# Mutating a nanobody against a YcgL domain

The surface this nanobody covers is a patchwork of helices, loops and a short stretch of strand on a YcgL domain-containing protein from Arenimonas.

Target sequence: MPVFVYKSLRKPDTYLYVPARDAFGAVPEAVQAPLKPWQFVLEFELTTGRRLARVDAAVLARNLAERGFHLQFPPTVLDPLVAGGVGDG

Starting nanobody: QVQLVESGGGLVQAGGSLRLSCTASGYTFADAFLAWYRQAPGKERELVAAIDMSGDSSYADSVKGRFTISRDNTKNTVSLQMDSLKPEDTAVYYCNAIQLNYVTSRVKEFWGQGTQVTVSS

Backbone model:
């Protein structure tokens, strides 16, 4: 599966992965607006067993298949927190 | 049930100011991307301003320099300060919150009911 990698020019160490060149349409506008502009970094083929420096290949493949993008932040605080008392649904 | 409630809309003369506020119940904003959208009659809803979890913000070109988005996680509130208002800013303004979970692939999105802003010339 082809993967296209973009770097946020606004937020350090923040990367967007999409399954087609410039395929930003699956990313909610409110999510990408504070991160734009994007800079293209590289394209690669995601294969079974591929090792990646910043992301687990299985997680990446699932997110691309299920929602059309994967957004990778630098390591930050505050997971796992209970979000507002909302149960499973 | 999560509810987002907007307030602060109304009628104002061109050149005036308004401050919109949006408060959540049943949900905390700490983990959310927050935004204000607007929709004028006969037009599509458009993004006005967005703010991420660390406070980095972005604006539509048409409002840049005039509008300021801010968040207060202790009050569970996102606000839009609107200065130098123009008749073109007349619209219903909607609060939006998006929670991303990149482990479970879940996206939770919440919308307010909207608040009317009318700018007279």

All structures and binding changes here are computed predictions, not experimental observations. Each step mutates the current lead, the best design so far, and is judged against it. CDR1, CDR2 and CDR3 are the nanobody's binding loops. The starting design cannot be placed reliably on the target, so its contacts are unknown.

## Step 1: F33M and M53V

Q: What's the binding outcome of F33M in CDR1 with M53V in CDR2?

A: A predicted reduction, and the pose remains uncertain. The binder gives up an aromatic ring and a long, flexible side chain, and either loss could matter.

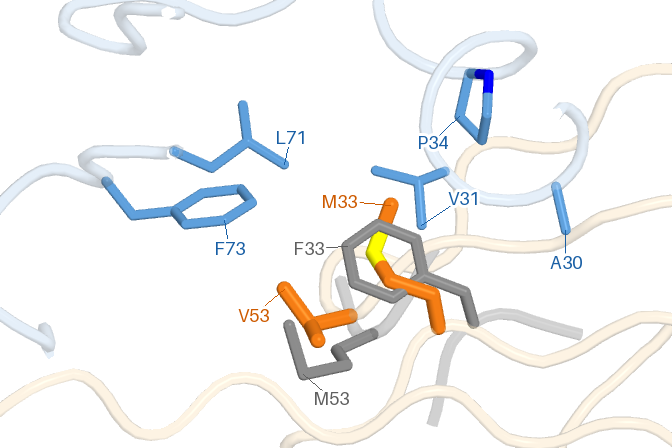
F33M and M53V near target Val31, Pro34 and Phe73, with old side chains gray, new ones orange and target residues blue. Throughout, dashed lines are the polar contacts of just the one model drawn; the discussion ignores those that don't recur across predictions.

## Step 2: F33L and S105N

Q: How would F33L, which removes a ring, and S105N, which adds an amide in CDR3, change the interaction with the target?

A: They are predicted to weaken it. Leucine keeps position 33 hydrophobic, but without a dependable pose the cause is unclear.

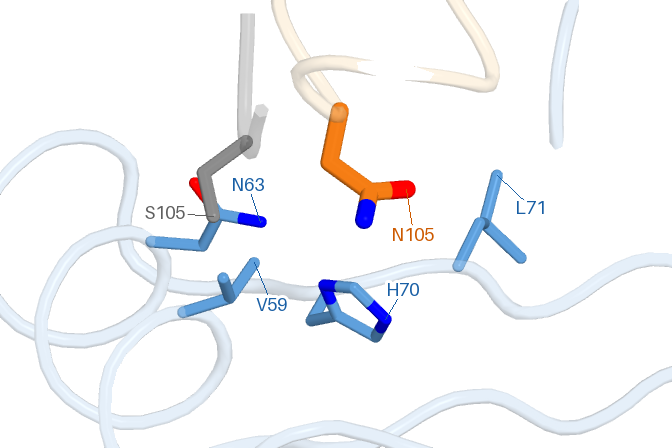
S105N near target Asn63 and His70, with the old binder laid onto the new pose.

## Step 3: F33L and L100V

Q: Would F33L with L100V in CDR3 strengthen how the binder grips the target?

A: No, the modelled grip weakens. Both mutations shrink hydrophobic side chains, which may cost packing, though no reliable contacts confirm this.

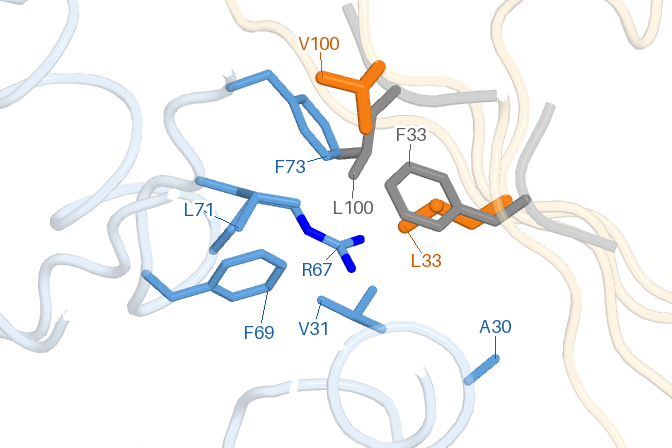
F33L and L100V near target Val31, Phe69, Leu71 and Phe73.

## Step 4: Y27W and S58N

Q: Is the variant with Y27W in CDR1 and S58N in CDR2 a stronger binder than the current lead?

A: No, it is predicted to be weaker. Both side chains grow, the placement stays unresolved, and their effects cannot be separated.

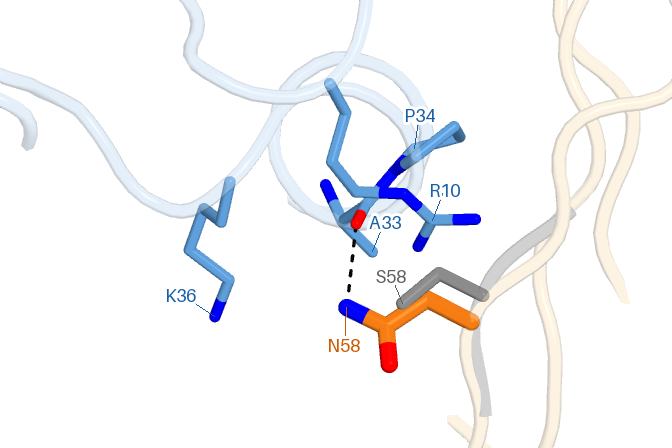
S58N near target Arg10, Ala33 and Pro34.

## Step 5: A50S and S54A

Q: What's the binding outcome of A50S and S54A, which add one hydroxyl to CDR2 and remove another?

A: A computed reduction. The pose is too uncertain to say which change is responsible.

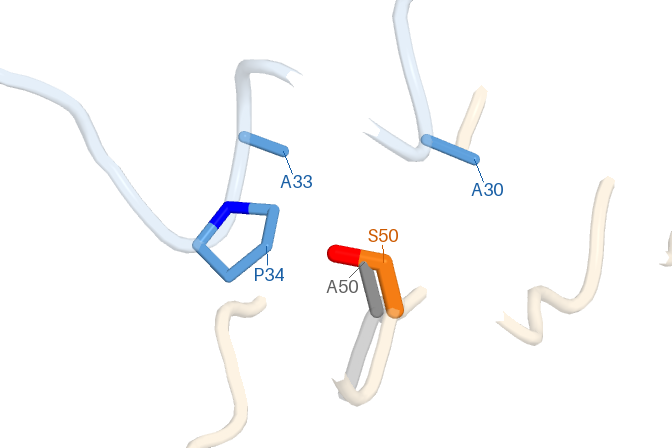
A50S near target Ala30, Ala33 and Pro34.

## Step 6: S58Q

Q: How would S58Q alone, in CDR2, change the interaction?

A: It is expected to weaken it, again with no settled pose. Together with step 4, this suggests that position 58 suits small serine better than a longer amide.

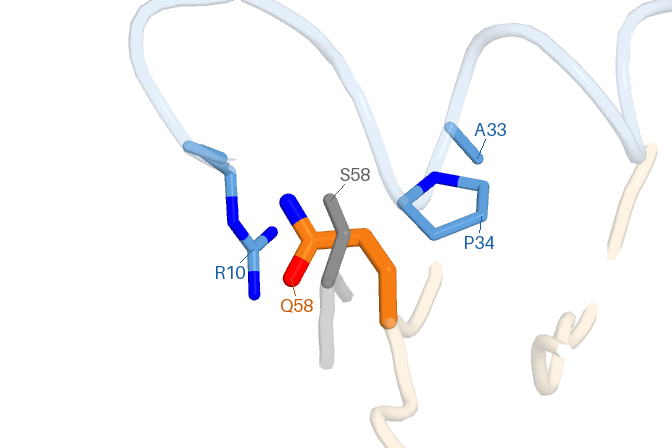
S58Q near target Arg10, Ala33 and Pro34.

## Step 7: S54D

Q: Would S54D, which puts a negative charge in CDR2, strengthen the grip?

A: Yes, predicted binding strengthens, and this variant becomes the current lead. The nanobody now has a well-defined pose, in which its Asp54 forms a salt bridge with target Lys11. Binder Asp52 and Asp56 pair with the same lysine, so an acidic cluster around this positive charge plausibly anchors the loop.

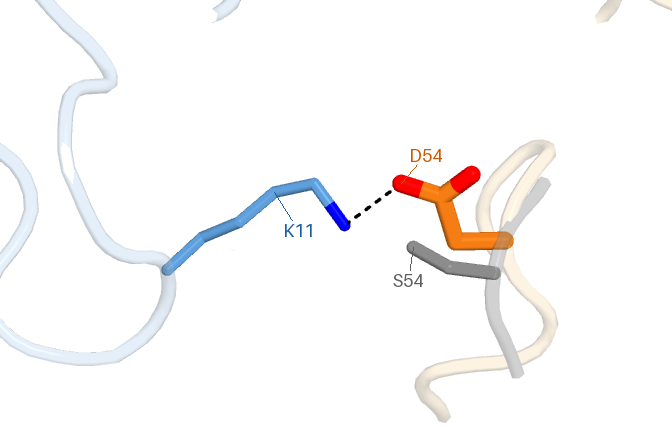
S54D beside target Lys11.

## Step 8: M53I and S105W

Q: Binder Met53 rests against target Phe73, and binder Ser105 against target Arg62 and Asn63. Is the M53I and S105W variant a stronger binder than the current lead?

A: No, it is computed to be weaker, and the pose becomes unreliable. Branched isoleucine may fit the ring less well than methionine, or tryptophan may crowd the polar surface beside CDR3.

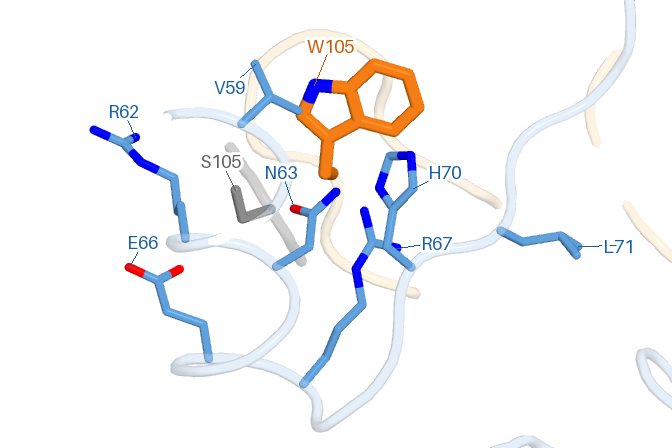
S105W near target Arg62, Asn63 and Arg67, with the variant laid onto the earlier pose.

## Step 9: D54Y

Q: Binder Asp54 pairs with target Lys11. What's the binding outcome of D54Y?

A: A predicted reduction, with no clear placement left. Neutral tyrosine cannot form the salt bridge. Aspartate now outperforms both a small and a large uncharged residue, which points to charge as the useful feature.

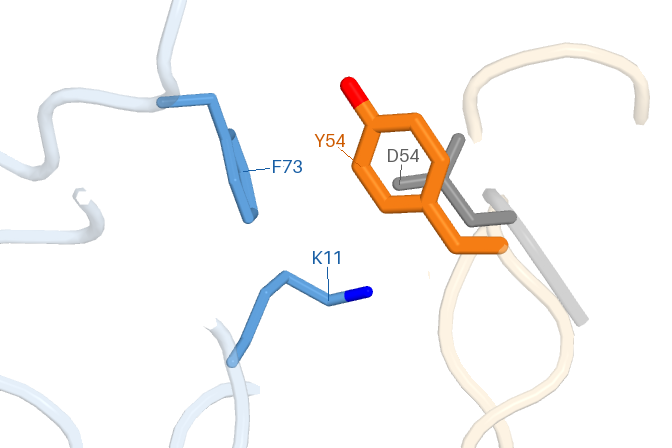
D54Y near target Lys11 and Phe73.

## Step 10: D52E and S105N

Q: In CDR2, Asp52 bridges to target Lys11 and touches target Pro34, while binder Ser105 lies against target Arg62 and Asn63. How would D52E and S105N change the interaction?

A: They likely wouldn't change it: predicted binding is about the same, and neither is carried forward. Glu52 keeps both contacts. Asn105 hydrogen-bonds to target Asn63, Arg67, His70 and the Leu71 backbone, and binder Ala50 gains contact with target Pro34. However, binder Asp56 loses its salt bridge to target Lys11. Gains and losses may cancel, particularly since new hydrogen bonds must replace those made with water.

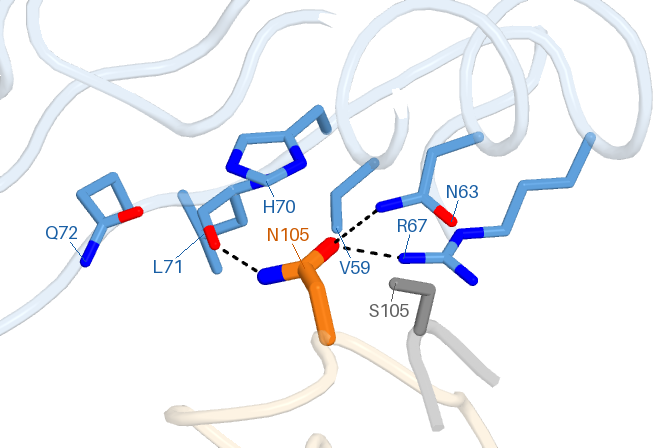
S105N near target Asn63, Arg67, His70 and Leu71, with the old binder laid onto the new pose.

## Step 11: D52S and N101Y

Q: Binder Asp52 engages target Lys11 and Pro34, while Asn101 in CDR3 only grazes target Arg67. Would D52S with N101Y strengthen the grip?

A: No, the modelled grip weakens and the pose loses definition. Removing the charge at position 52 is a plausible cause, though the bulky tyrosine could contribute.

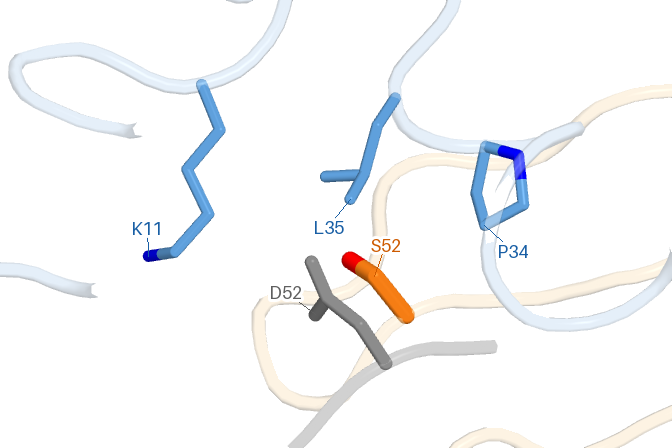
D52S near target Lys11, Pro34 and Leu35.

## Step 12: D52V

Q: D52V alone replaces that same partner of target Lys11 and Pro34. Is this variant a stronger binder than the current lead?

A: No, it is predicted to be weaker, and its placement is doubtful. Valine could pack against proline but cannot pair with lysine. With glutamate tolerated and both neutral variants faring worse, position 52 appears to need an acid.

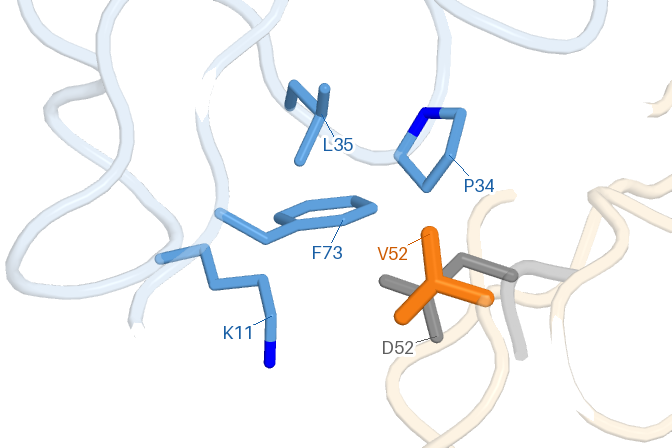
D52V near target Lys11, Pro34 and Phe73.

## Step 13: F33I and S105K

Q: Binder Phe33 nestles against target Val31, Leu71 and Phe73, and binder Ser105 meets target Arg62 and Asn63. What's the binding outcome of F33I with S105K?

A: A large predicted reduction, leaving no trustworthy pose. Isoleucine may cover the hydrophobic patch poorly, and lysine may be repelled by the target's arginines. Every variant lacking Phe33 fares worse, although each carries a second mutation.

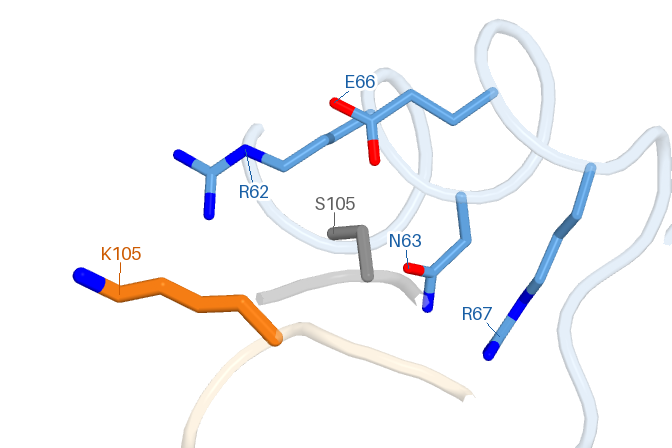
S105K near target Arg62, Asn63, Glu66 and Arg67.

## Step 14: Y102P and S105G

Q: In CDR3, Tyr102 leans on target His70, and Ser105 on target Arg62 and Asn63. How would Y102P and S105G change the interaction?

A: They are predicted to strengthen it, and both join the current lead. Pro102 makes no lasting contact, and Gly105 just brushes target Asn63 and His70. The gains lie elsewhere: binder Ala35 packs against target Ala30, framework Tyr37 hydrogen-bonds to the backbone of that target alanine, and binder Val107 makes a backbone hydrogen bond to target Arg67. Proline restricts a backbone while glycine permits unusual turns, so the pair may reshape CDR3 and let the nanobody sit better.

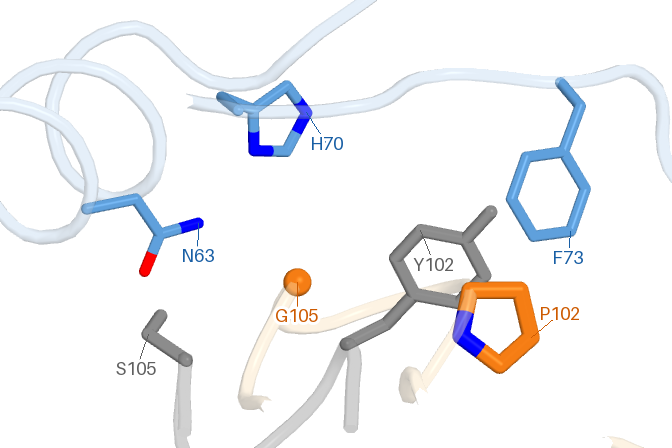
Y102P and S105G near target Asn63, His70 and Phe73, with the old binder laid onto the new pose.

## Step 15: A35V and V107E

Q: Ala35 in CDR1 touches target Ala30. Val107 in CDR3 packs against target Arg67 and Phe69, with a backbone hydrogen bond to the arginine. Would A35V and V107E strengthen the grip?

A: No, the predicted grip is far weaker, and the pose is no longer reliable. Valine may be too large where two alanines meet, or glutamate may bury a charge against target Phe69, despite the arginine nearby.

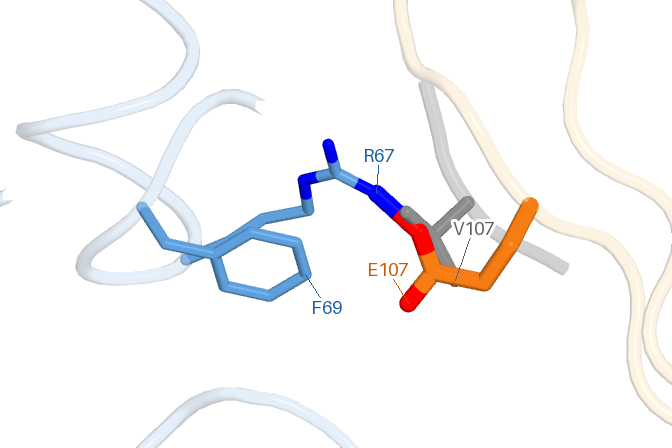
V107E near target Arg67 and Phe69.

## Step 16: D56Y and I98V

Q: Asp56 in CDR2 forms a salt bridge with target Lys11, and Ile98 in CDR3 contacts target Pro28 and Val31. Is the D56Y and I98V variant a stronger binder than the current lead?

A: Yes, it is computed to be stronger, and both mutations are kept. Tyr56 lies against target Arg10 and Lys11, while Val98 retains isoleucine's partners. Binder Asp54 adds packing against target Lys11, the backbone bond to target Arg67 shifts from binder Val107 to Gly105, and binder Ser58 loses its hydrogen bond to the target's Ala33 backbone. With two acids already serving the lysine, a ring along these long, positive side chains may be worth more than a third acid, though I98V could share the credit.

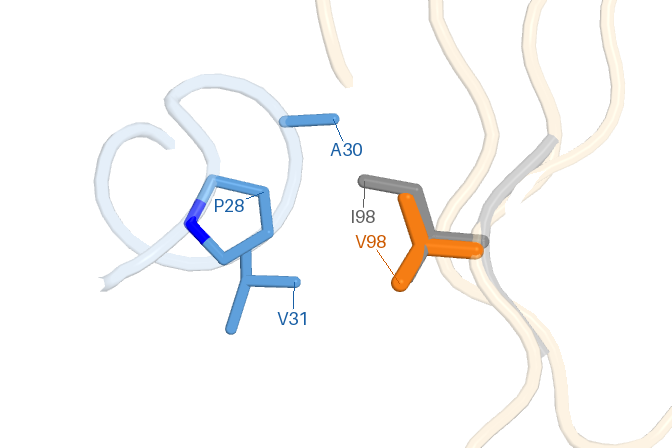
I98V near target Pro28, Ala30 and Val31.

## Step 17: L100I and V103R

Q: In CDR3, Leu100 only skims target Phe69, Leu71 and Phe73, and Val103 hardly reaches target Val59. What's the binding outcome of L100I with V103R?

A: A predicted improvement, and both are kept. Ile100 packs against target Val31, Phe69, Leu71 and Phe73, while Arg103 finds no consistent partner. Binder Pro102 now meets target Phe73 and Pro75 and makes a backbone hydrogen bond to target Gln72. In exchange, binder Phe33 and Asp54 lose packing against target Ala30 and Lys11 respectively, and binder Gly105 loses its bond to target Arg67. Isoleucine's branching may fit the hydrophobic patch better, but an indirect effect of arginine remains possible.

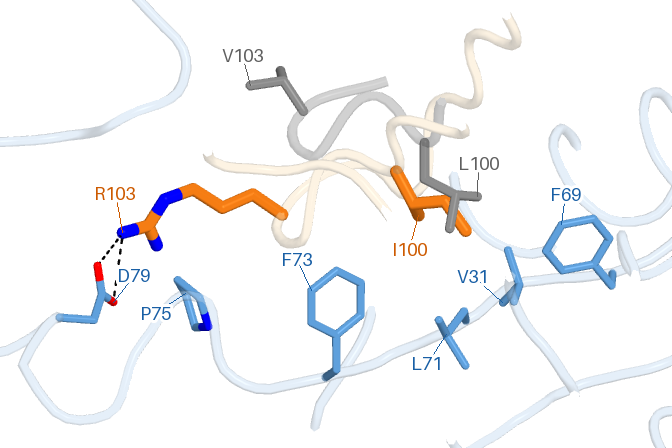
L100I and V103R near target Val31, Phe69, Leu71, Phe73 and Pro75.

## The resulting design

The best design is that of step 17, carrying S54D, D56Y, I98V, L100I, Y102P, V103R and S105G. It is predicted to bind far better than the start, with a confidently modelled interface.

Final sequence: QVQLVESGGGLVQAGGSLRLSCTASGYTFADAFLAWYRQAPGKERELVAAIDMDGYSSYADSVKGRFTISRDNTKNTVSLQMDSLKPEDTAVYYCNAVQINPRTGRVKEFWGQGTQVTVSS

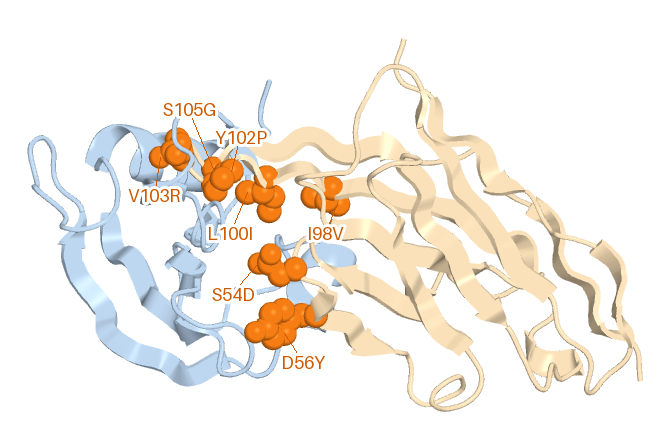
The whole final complex, with the target pale blue, the binder pale orange and side chains that differ from the start as orange spheres.

## What this target wants

The predictions favor acids at binder positions 52 and 54, facing target Lys11. This lesson has the firmest support, because single mutations test both sites. Beside them, tyrosine suits position 56 and small serine suits position 58.

The target's hydrophobic patch around Val31, Phe69, Leu71 and Phe73 appears to want well-fitted nonpolar side chains, supplied by binder Phe33, Met53, Val98, Ile100 and Val107. Small binder Ala35 and Ala50, with framework Tyr37 and Leu47, cover the target helix around Ala30. In CDR3, proline at 102 and glycine at 105 are favored as a pair.

The predictions argue against neutralizing position 52 or 54 and against lengthening position 58. Less certainly, since these mutations come in pairs, they also disfavor removing the ring at 33, enlarging 35, placing tryptophan or lysine at 105, or putting an acid at 107.